# Fitting a minibinder to a DUF2147 domain

This site on a DUF2147 domain-containing protein posed a mixed chemical problem: nonpolar side chains lay among charged groups and exposed backbone. A binder had to cover the former while compensating the latter for any water it displaced.

Target sequence: MIRPLALAALAMSTLAAPAMAQSTDPTGLWQTPTNGGQVRIARCGQALCGTLVTSNNIRSNPGLLDENNSNRALRTRTIRNVQLLSGFTGGPTEWRGGQVYNPEDGRTYRGTITLTNPNTLNLRGCVVAPLCRNQTWTRVR

Starting 93-residue minibinder: GGEFNLLGITPEERRERRAIRAKAERLKAEGTEEAFDDFFRAFIRFKKAFPDWSLEGPDPEETFAEIAKGHEFSPEDQARNRDRFVAALRASQ

Structure prediction before any mutation:
């Protein structure tokens, strides 16, 4: 006799298996421990590079200049979007041999980036050997 | 200032770093035990005064290699100073 067809709505297999490789992707936006800084890390060829996106002082005055740069020709550029990091090679969790530009003193130092977990990295910046300082950066996104 | 201090380096740390560099240049130029002692004391004094700073590299030989590279020591200057630096650093630990 009469039957209603039972619609078995199978839940679509929309469950993606997002197997993201944790602690192996250093790219993204990172919060520095100093001056409210945020640095975007990206891949530049096989190396990592990084640019200054914002800071406490940039948010107050976006026109701030790279006025302490040792190269007089570069002193009229803004510090916003300046390349702070370049030449970091290696991986999957440690990139060495990089350059760290510090706008406050206009100098470039040698550095190492270590991705300690997906949301935390260490920047190690060195004076001309043997002395280095470590900073912990946290992922913004 | 309006500058961005990525590494958080203070004026005092910059001054002491310049002093260490000057003593390394003197050691390179003079090659004497007195110049070495002066450099090594400044290096140890910096480490003691600023504990947030650490040595680059895992051992004294690599540490000296980085110093020699950064100050462009000749092969002769490296050979003359390497063993002294390694011994002094190990003795200080």
């Amino acid at each position: 006799m009469i039957r209603p067809l039972a619609l078995a709505a199978l839940a679509m297999s929309t469950l993606a298996a997002p197997a993201m490789a944790q602690s192996t992707d250093p790219t993204g936006l990172w919060q520095t421990p100093t001056n409210g800084g945020q640095v975007r890390i990206a891949r530049c060829g096989q190396a990592l590079c990084g640019t200054l996106v914002t800071s406490n002082n940039i948010r107050s005055n976006p026109g701030l200049l790279d006025e302490n740069n040792s190269n007089r020709a570069l002193r009229t550029r803004t510090i916003r979007n300046v390349q702070l990091l370049s030449g970091f090679t290696g991986g999957p969790t440690e990139w060495r041999g990089g350059q760290v530009y510090n706008p406050e003193d206009g100098r470039t130092y040698r550095g190492t980036i270590t991705l300690t977990n997906p949301n935390t990295l260490n920047l190690r910046g060195c004076v001309v050997a043997p002395l280095c300082r470590n900073q912990t950066w946290t992922r913004v996104r | 200032g309006g500058e961005f201090n990525l590494l958080g380096i203070t004026p005092e740390e910059r001054r002491e770093r310049r002093a260490i560099r000057a003593k390394a240049e003197r050691l390179k130029a003079e090659g004497t035990e007195e110049a070495f002692d002066d450099f090594f004391r400044a290096f140890i004094r910096f480490k003691k005064a600023f504990p947030d700073w650490s040595l680059e590299g895992p051992d004294p030989e690599e540490t000296f290699a980085e110093i020699a590279k950064g100050h462009e020591f000749s092969p002769e200057d490296q050979a003359r100073n390497r063993d002294r630096f390694v011994a002094a650093l190990r003795a200080s630990q």

All structures and binding outcomes here were computed, not measured in a laboratory. Each mutant was ranked against the incumbent, the best design so far. Edits came in pairs, so explanations are inferences. Residues belong to the binder unless assigned to the target.

## 1. Glu3 and Leu7

The binder carrying proline in place of Glu3 and valine in place of Leu7 was predicted to fall far below the starting design. Glu3 had only grazed the target, whereas Leu7, in the same loop, had rested on target Tyr109 and Gly125. No reliable pose emerged to explain the loss.

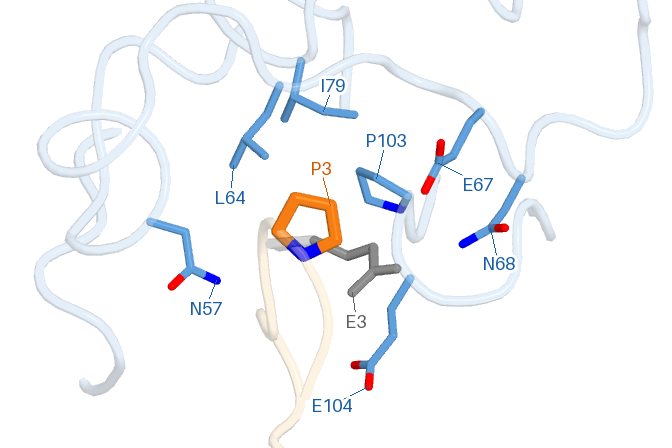
Proline in place of Glu3 near target Asn57 and Pro103, with the old side chain gray, the new orange and target residues blue. Each close-up shows one of several predicted models, with close polar atoms joined by dashes; only those that persist from model to model count as bonds in the text.

## 2. Glu3 and Ser54

For alanine in place of Glu3 and glutamate in place of Ser54, the predicted verdict was favorable. Ala3 settled against target Pro103 and Glu104. Loop residue Glu54 kept the backbone hydrogen bond to target Cys132 and added a salt bridge to target Arg124. Either could have helped, and both were carried forward.

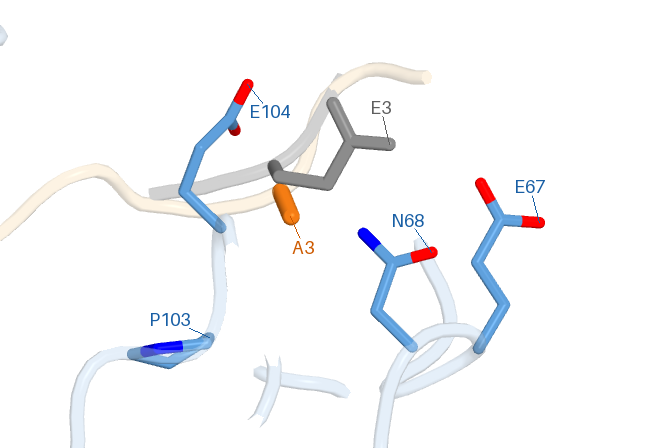
Alanine in place of Glu3, beside target Pro103 and Glu104.

## 3. Trp53 and Lys69

Tyrosine in place of Trp53 and glutamate in place of Lys69 produced looser predicted binding. Tyr53 still met target Val127 and Leu131 through Arg133, though its smaller ring perhaps covered them less well. Position 69, in helix 3, had little contact either way.

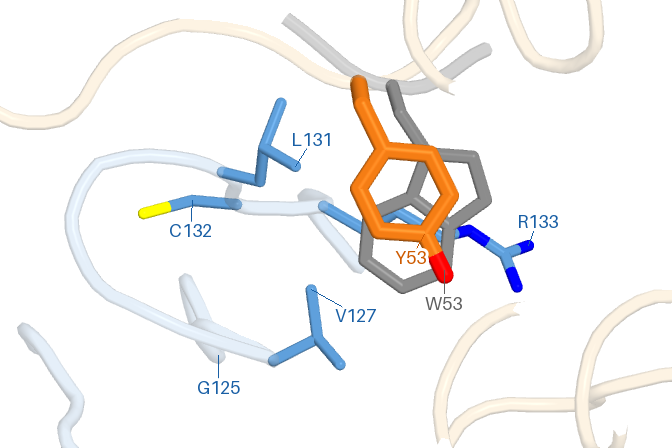
Tyrosine in place of Trp53, with target Val127, Leu131 and Arg133.

## 4. Leu7 and Glu66

The mutant with alanine in place of Leu7 and aspartate in place of Glu66 was predicted to underperform badly. It could not be placed reliably. Glu66 had been peripheral, so shortening Leu7, which had touched target Val100 and Tyr109, seemed the likelier cause.

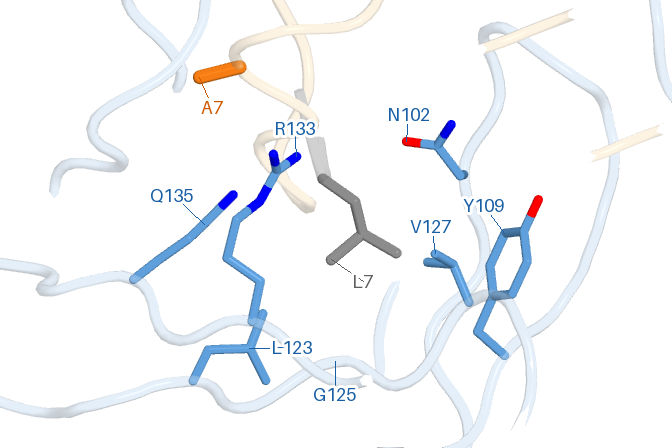
Alanine in place of Leu7, overlaid on the earlier pose near target Tyr109 and Gly125.

## 5. Phe4 and Phe46

For isoleucine in place of Phe4 and tyrosine in place of Phe46, the computed verdict was unfavorable. Loop residue Ile4 gained target Thr32 but lost target Gly37, Ser55 and Leu84, suggesting that the ring fitted better. Tyr46, in helix 2, still touched target Leu131.

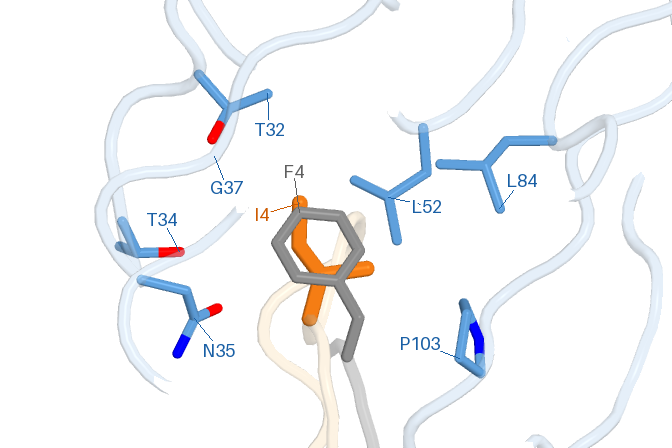
Isoleucine in place of Phe4, among target Asn35, Leu52 and Pro103.

## 6. Phe4 and Glu54

Aspartate in place of Phe4 and phenylalanine in place of Glu54 produced far looser predicted binding. Asp4 traded broad packing for hydrogen bonds to target Ser55 and Asn57, probably a poor exchange. Phe54 lay against target Arg124 but could not form the salt bridge.

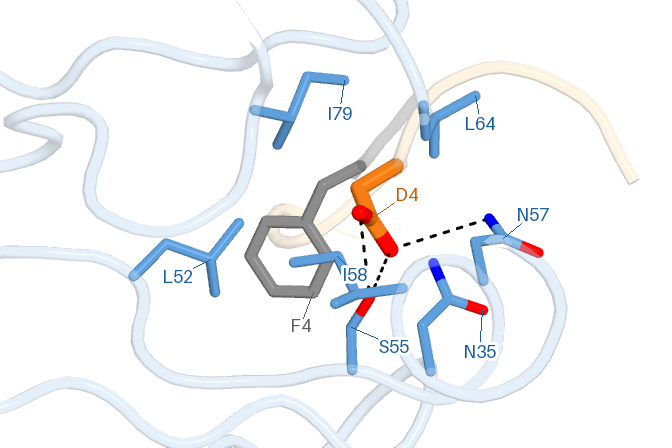
Aspartate in place of Phe4, near target Ser55 and Asn57.

## 7. Glu56 and His71

With aspartate in place of both Glu56 and His71, the binder roughly matched the incumbent's predicted binding. Loop residue Asp56 took over the bridge to target Arg124 from Glu54, while position 71 let go of target Ala129. Neither edit was kept.

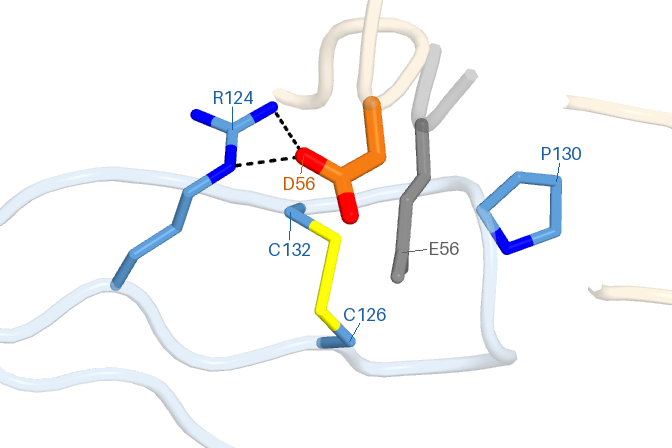
Aspartate in place of Glu56, with target Arg124, Pro130 and Cys132.

## 8. Leu6 and Glu54

For phenylalanine in place of Leu6 and leucine in place of Glu54, the predicted verdict was strongly unfavorable. Leu6 had nestled against target Leu84, Val100 and Trp137. The ring reached additional neighbors but may have crowded this pocket; more contact need not mean a better fit. Leu54 also gave up the salt bridge.

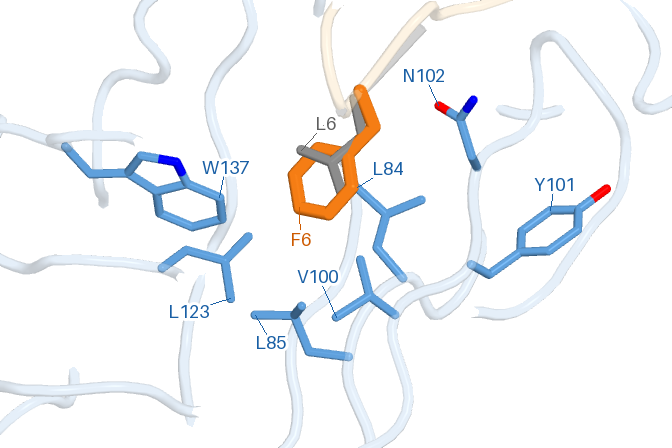
Phenylalanine in place of Leu6, among target Leu84, Leu123 and Trp137.

## 9. Phe4 and Ile20

Leucine in place of Phe4 and methionine in place of Ile20 produced looser modelled binding. Met20, in helix 1, added target Leu131, but Leu4 missed target Leu52 and Leu84. Nonpolar character alone seemed insufficient at position 4.

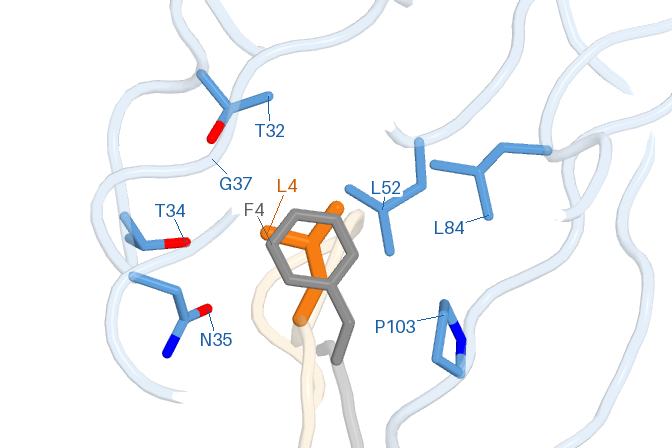
Leucine in place of Phe4, near target Asn35 and Pro103.

## 10. Asn5 and Glu54

The mutant carrying threonine in place of Asn5 and aspartate in place of Glu54 was predicted to trail the incumbent by far. Asn5 had hydrogen-bonded to target Thr34 and Asn102, and Glu54 had paired with target Arg124. Without a trustworthy pose, the cause remained open.

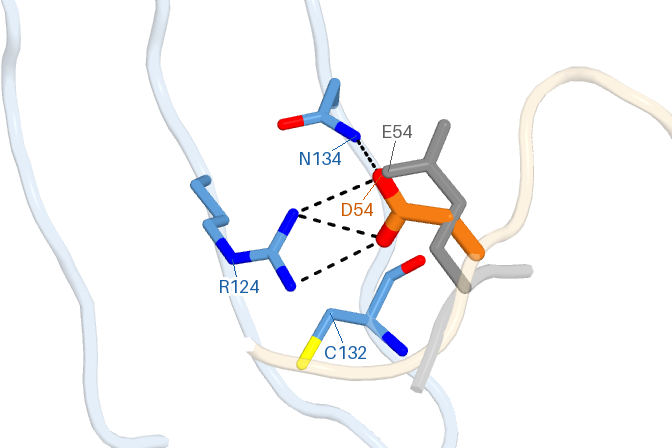
Aspartate in place of Glu54, with target Arg124, Cys132 and Asn134.

## 11. Leu6 and His71

For glutamine in place of Leu6 and methionine in place of His71, the computed verdict was strongly unfavorable. Gln6 hydrogen-bonded to target Thr32 and abandoned the nonpolar pocket, plausibly the main cost. Position 71 shifted from target Ala129 to target Val128.

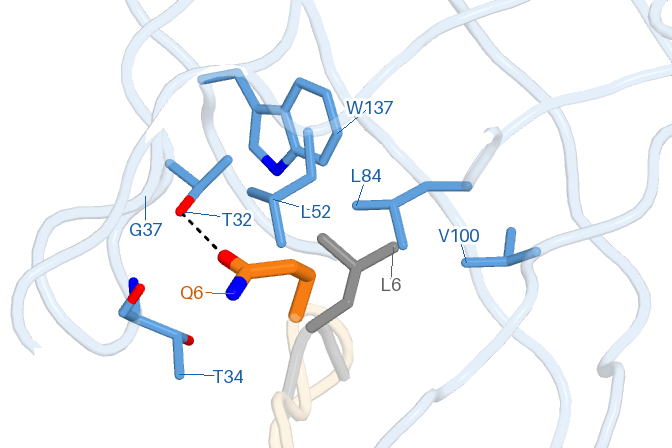
Glutamine in place of Leu6, near target Thr32, Leu84 and Trp137.

## 12. Phe4 and Arg17

Serine in place of Phe4 and glutamate in place of Arg17 produced looser predicted binding. Glu17, in helix 1, turned a like-charge encounter with target Arg107 into a salt bridge. Small Ser4, however, only brushed the target, and the lost packing probably outweighed any electrostatic gain.

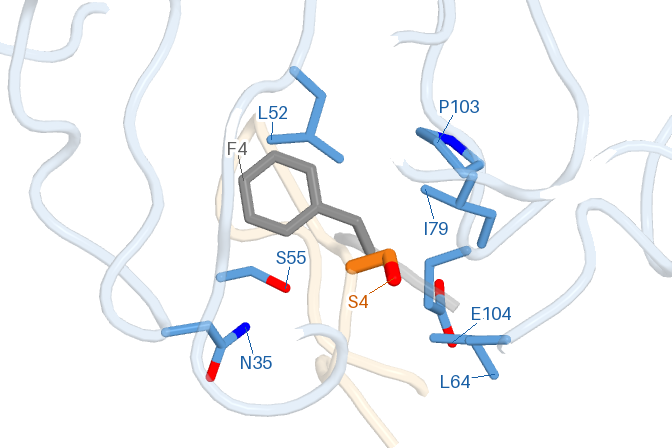
Serine in place of Phe4, near target Asn35 and Pro103.

## 13. Arg18 and Phe43

The binder carrying glutamate in place of Arg18 and isoleucine in place of Phe43 was predicted to outperform the incumbent. Position 18, previously without a steady partner, now bridged to target Arg107, plausibly easing the approach of arginine-rich helix 1. Ile43, in helix 2, preserved contact with target Pro130 and Leu131. Both edits were kept, their contributions unresolved.

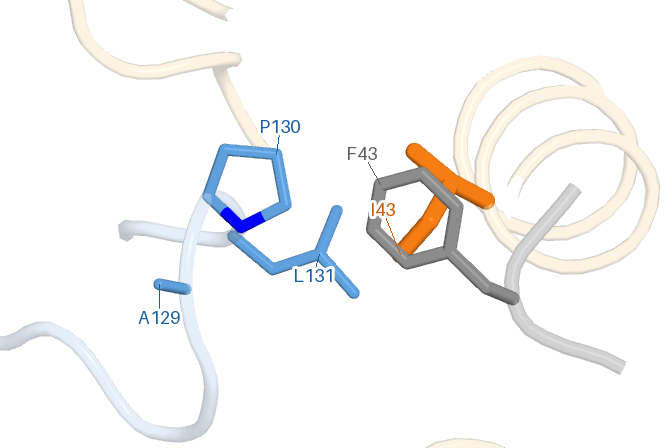
Isoleucine in place of Phe43, beside target Pro130 and Leu131.

## 14. Leu6 and Phe46

For alanine in place of Leu6 and tyrosine in place of Phe46, the predicted verdict was unfavorable. Ala6 no longer reached target Leu84 or Trp137, presumably leaving the pocket underfilled. Tyr46 again stayed on target Leu131, though a cost from its hydroxyl could not be excluded.

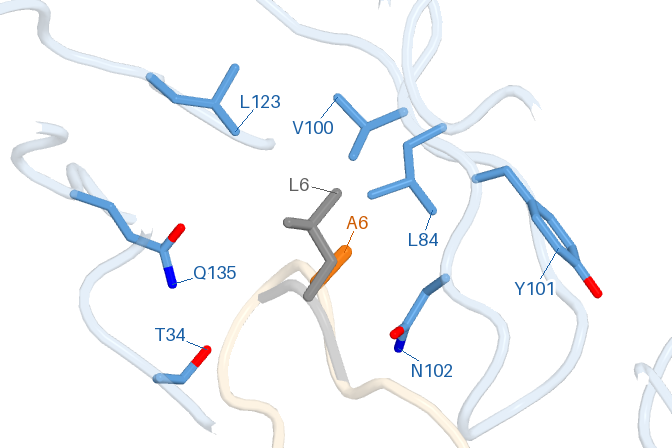
Alanine in place of Leu6, near target Leu84 and Asn102.

## 15. Phe39 and Ile43

Isoleucine in place of Phe39 and valine in place of Ile43 produced looser computed binding. Position 39 lost a glancing touch on target Ala129, while Val43 kept the same partners. These small changes in helix 2 explained little, although Glu56 also lost a salt bridge to target Arg110.

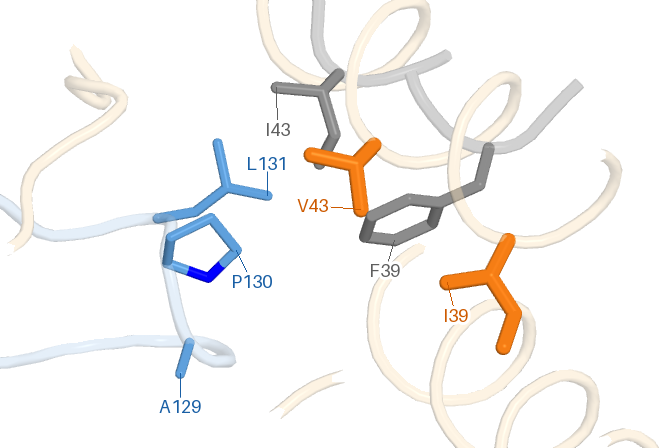
Valine in place of Ile43 and isoleucine in place of Phe39, with target Ala129 through Leu131.

## 16. Ile9 and Arg17

The mutant with methionine in place of Ile9 and leucine in place of Arg17 surpassed the incumbent in predicted binding. Loop position 9 moved from target Tyr109 to target Val127. Leu17 covered target Val127, Val128 and Leu131 and removed a positive charge near target Arg107, which probably suited this nonpolar patch. Both edits were carried forward.

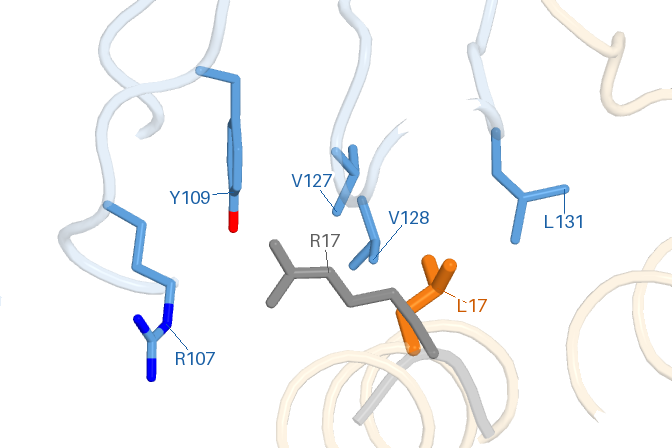
Leucine in place of Arg17, with target Arg107, Val127, Val128 and Leu131.

## 17. Ala3 and Glu54

For methionine in place of Ala3 and isoleucine in place of Glu54, the predicted verdict was neutral. Met3 reached target Leu64. Glu54, by now without its salt bridge, had hydrogen-bonded to target Asn134; Ile54 instead leaned on target Arg124, keeping the backbone bond to target Cys132. The incumbent stayed.

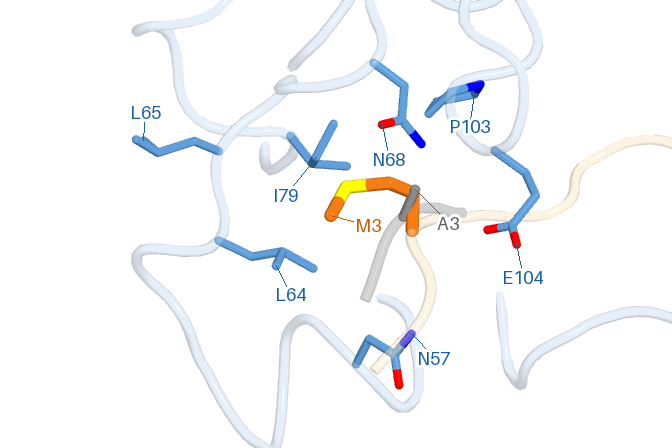
Methionine in place of Ala3, near target Asn57, Leu64 and Glu104.

## 18. Arg14 and Leu17

Histidine in place of Arg14 and phenylalanine in place of Leu17 produced roughly equivalent predicted binding. His14, in helix 1, added a hydrogen bond to target Glu104, and Phe17 covered the same patch as leucine. Neither was adopted.

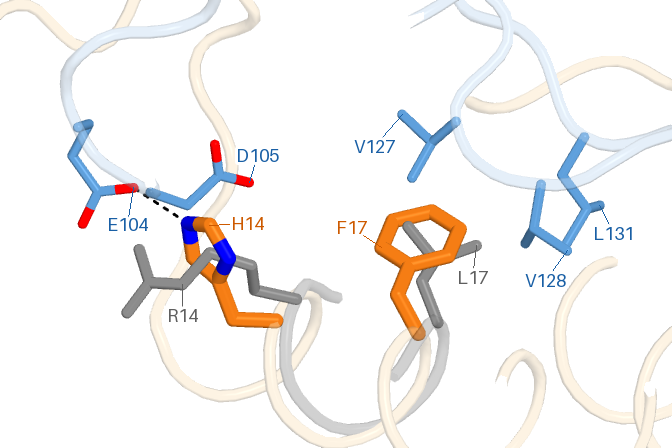
Phenylalanine in place of Leu17 and histidine in place of Arg14, with target Glu104, Val127 and Leu131.

## The final design

Mutant 16 was the overall best, with a confidently modelled interface and predicted binding far better than the start's. Its accumulated edits were Ala3, Met9, Leu17, Glu18, Ile43 and Glu54.

Final sequence: GGAFNLLGMTPEERRELEAIRAKAERLKAEGTEEAFDDFFRAIIRFKKAFPDWELEGPDPEETFAEIAKGHEFSPEDQARNRDRFVAALRASQ

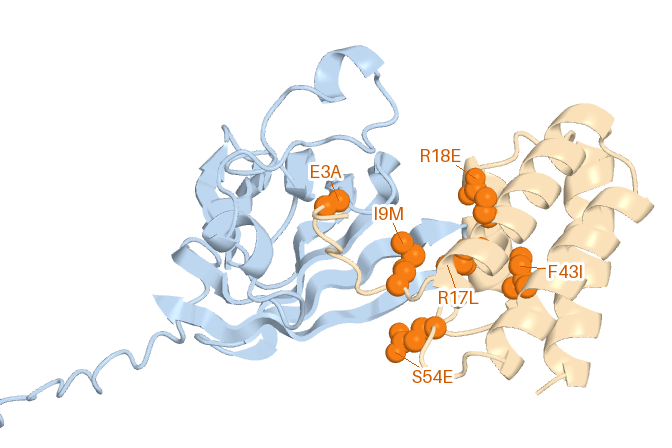
The final complex, with the target pale blue, the binder pale orange and side chains differing from the start as orange spheres.

## What the predictions favored

The predictions favored a closely fitted loop near the binder's N terminus: an aromatic ring at position 4 against target Leu52, Leu84 and Pro103, leucine at 6 beside target Trp137, and leucine at 7 on target Tyr109. Every mutant altering these residues or Asn5 ranked lower, though each carried a second edit.

Around target Val127 through Leu131, they favored nonpolar cover from Met9, leucine or phenylalanine at 17, Ile43, Phe46 and Trp53. Glutamate at 18 complemented target Arg107. Positions 54 and 56 hydrogen-bonded backbone to backbone with target Cys132 and Pro130 and tolerated some side-chain variation.

The predictions argued against smaller or polar residues at 4 and 6, extra bulk at 6, shorter side chains at 7 and, more tentatively, added positive charge facing target Arg107.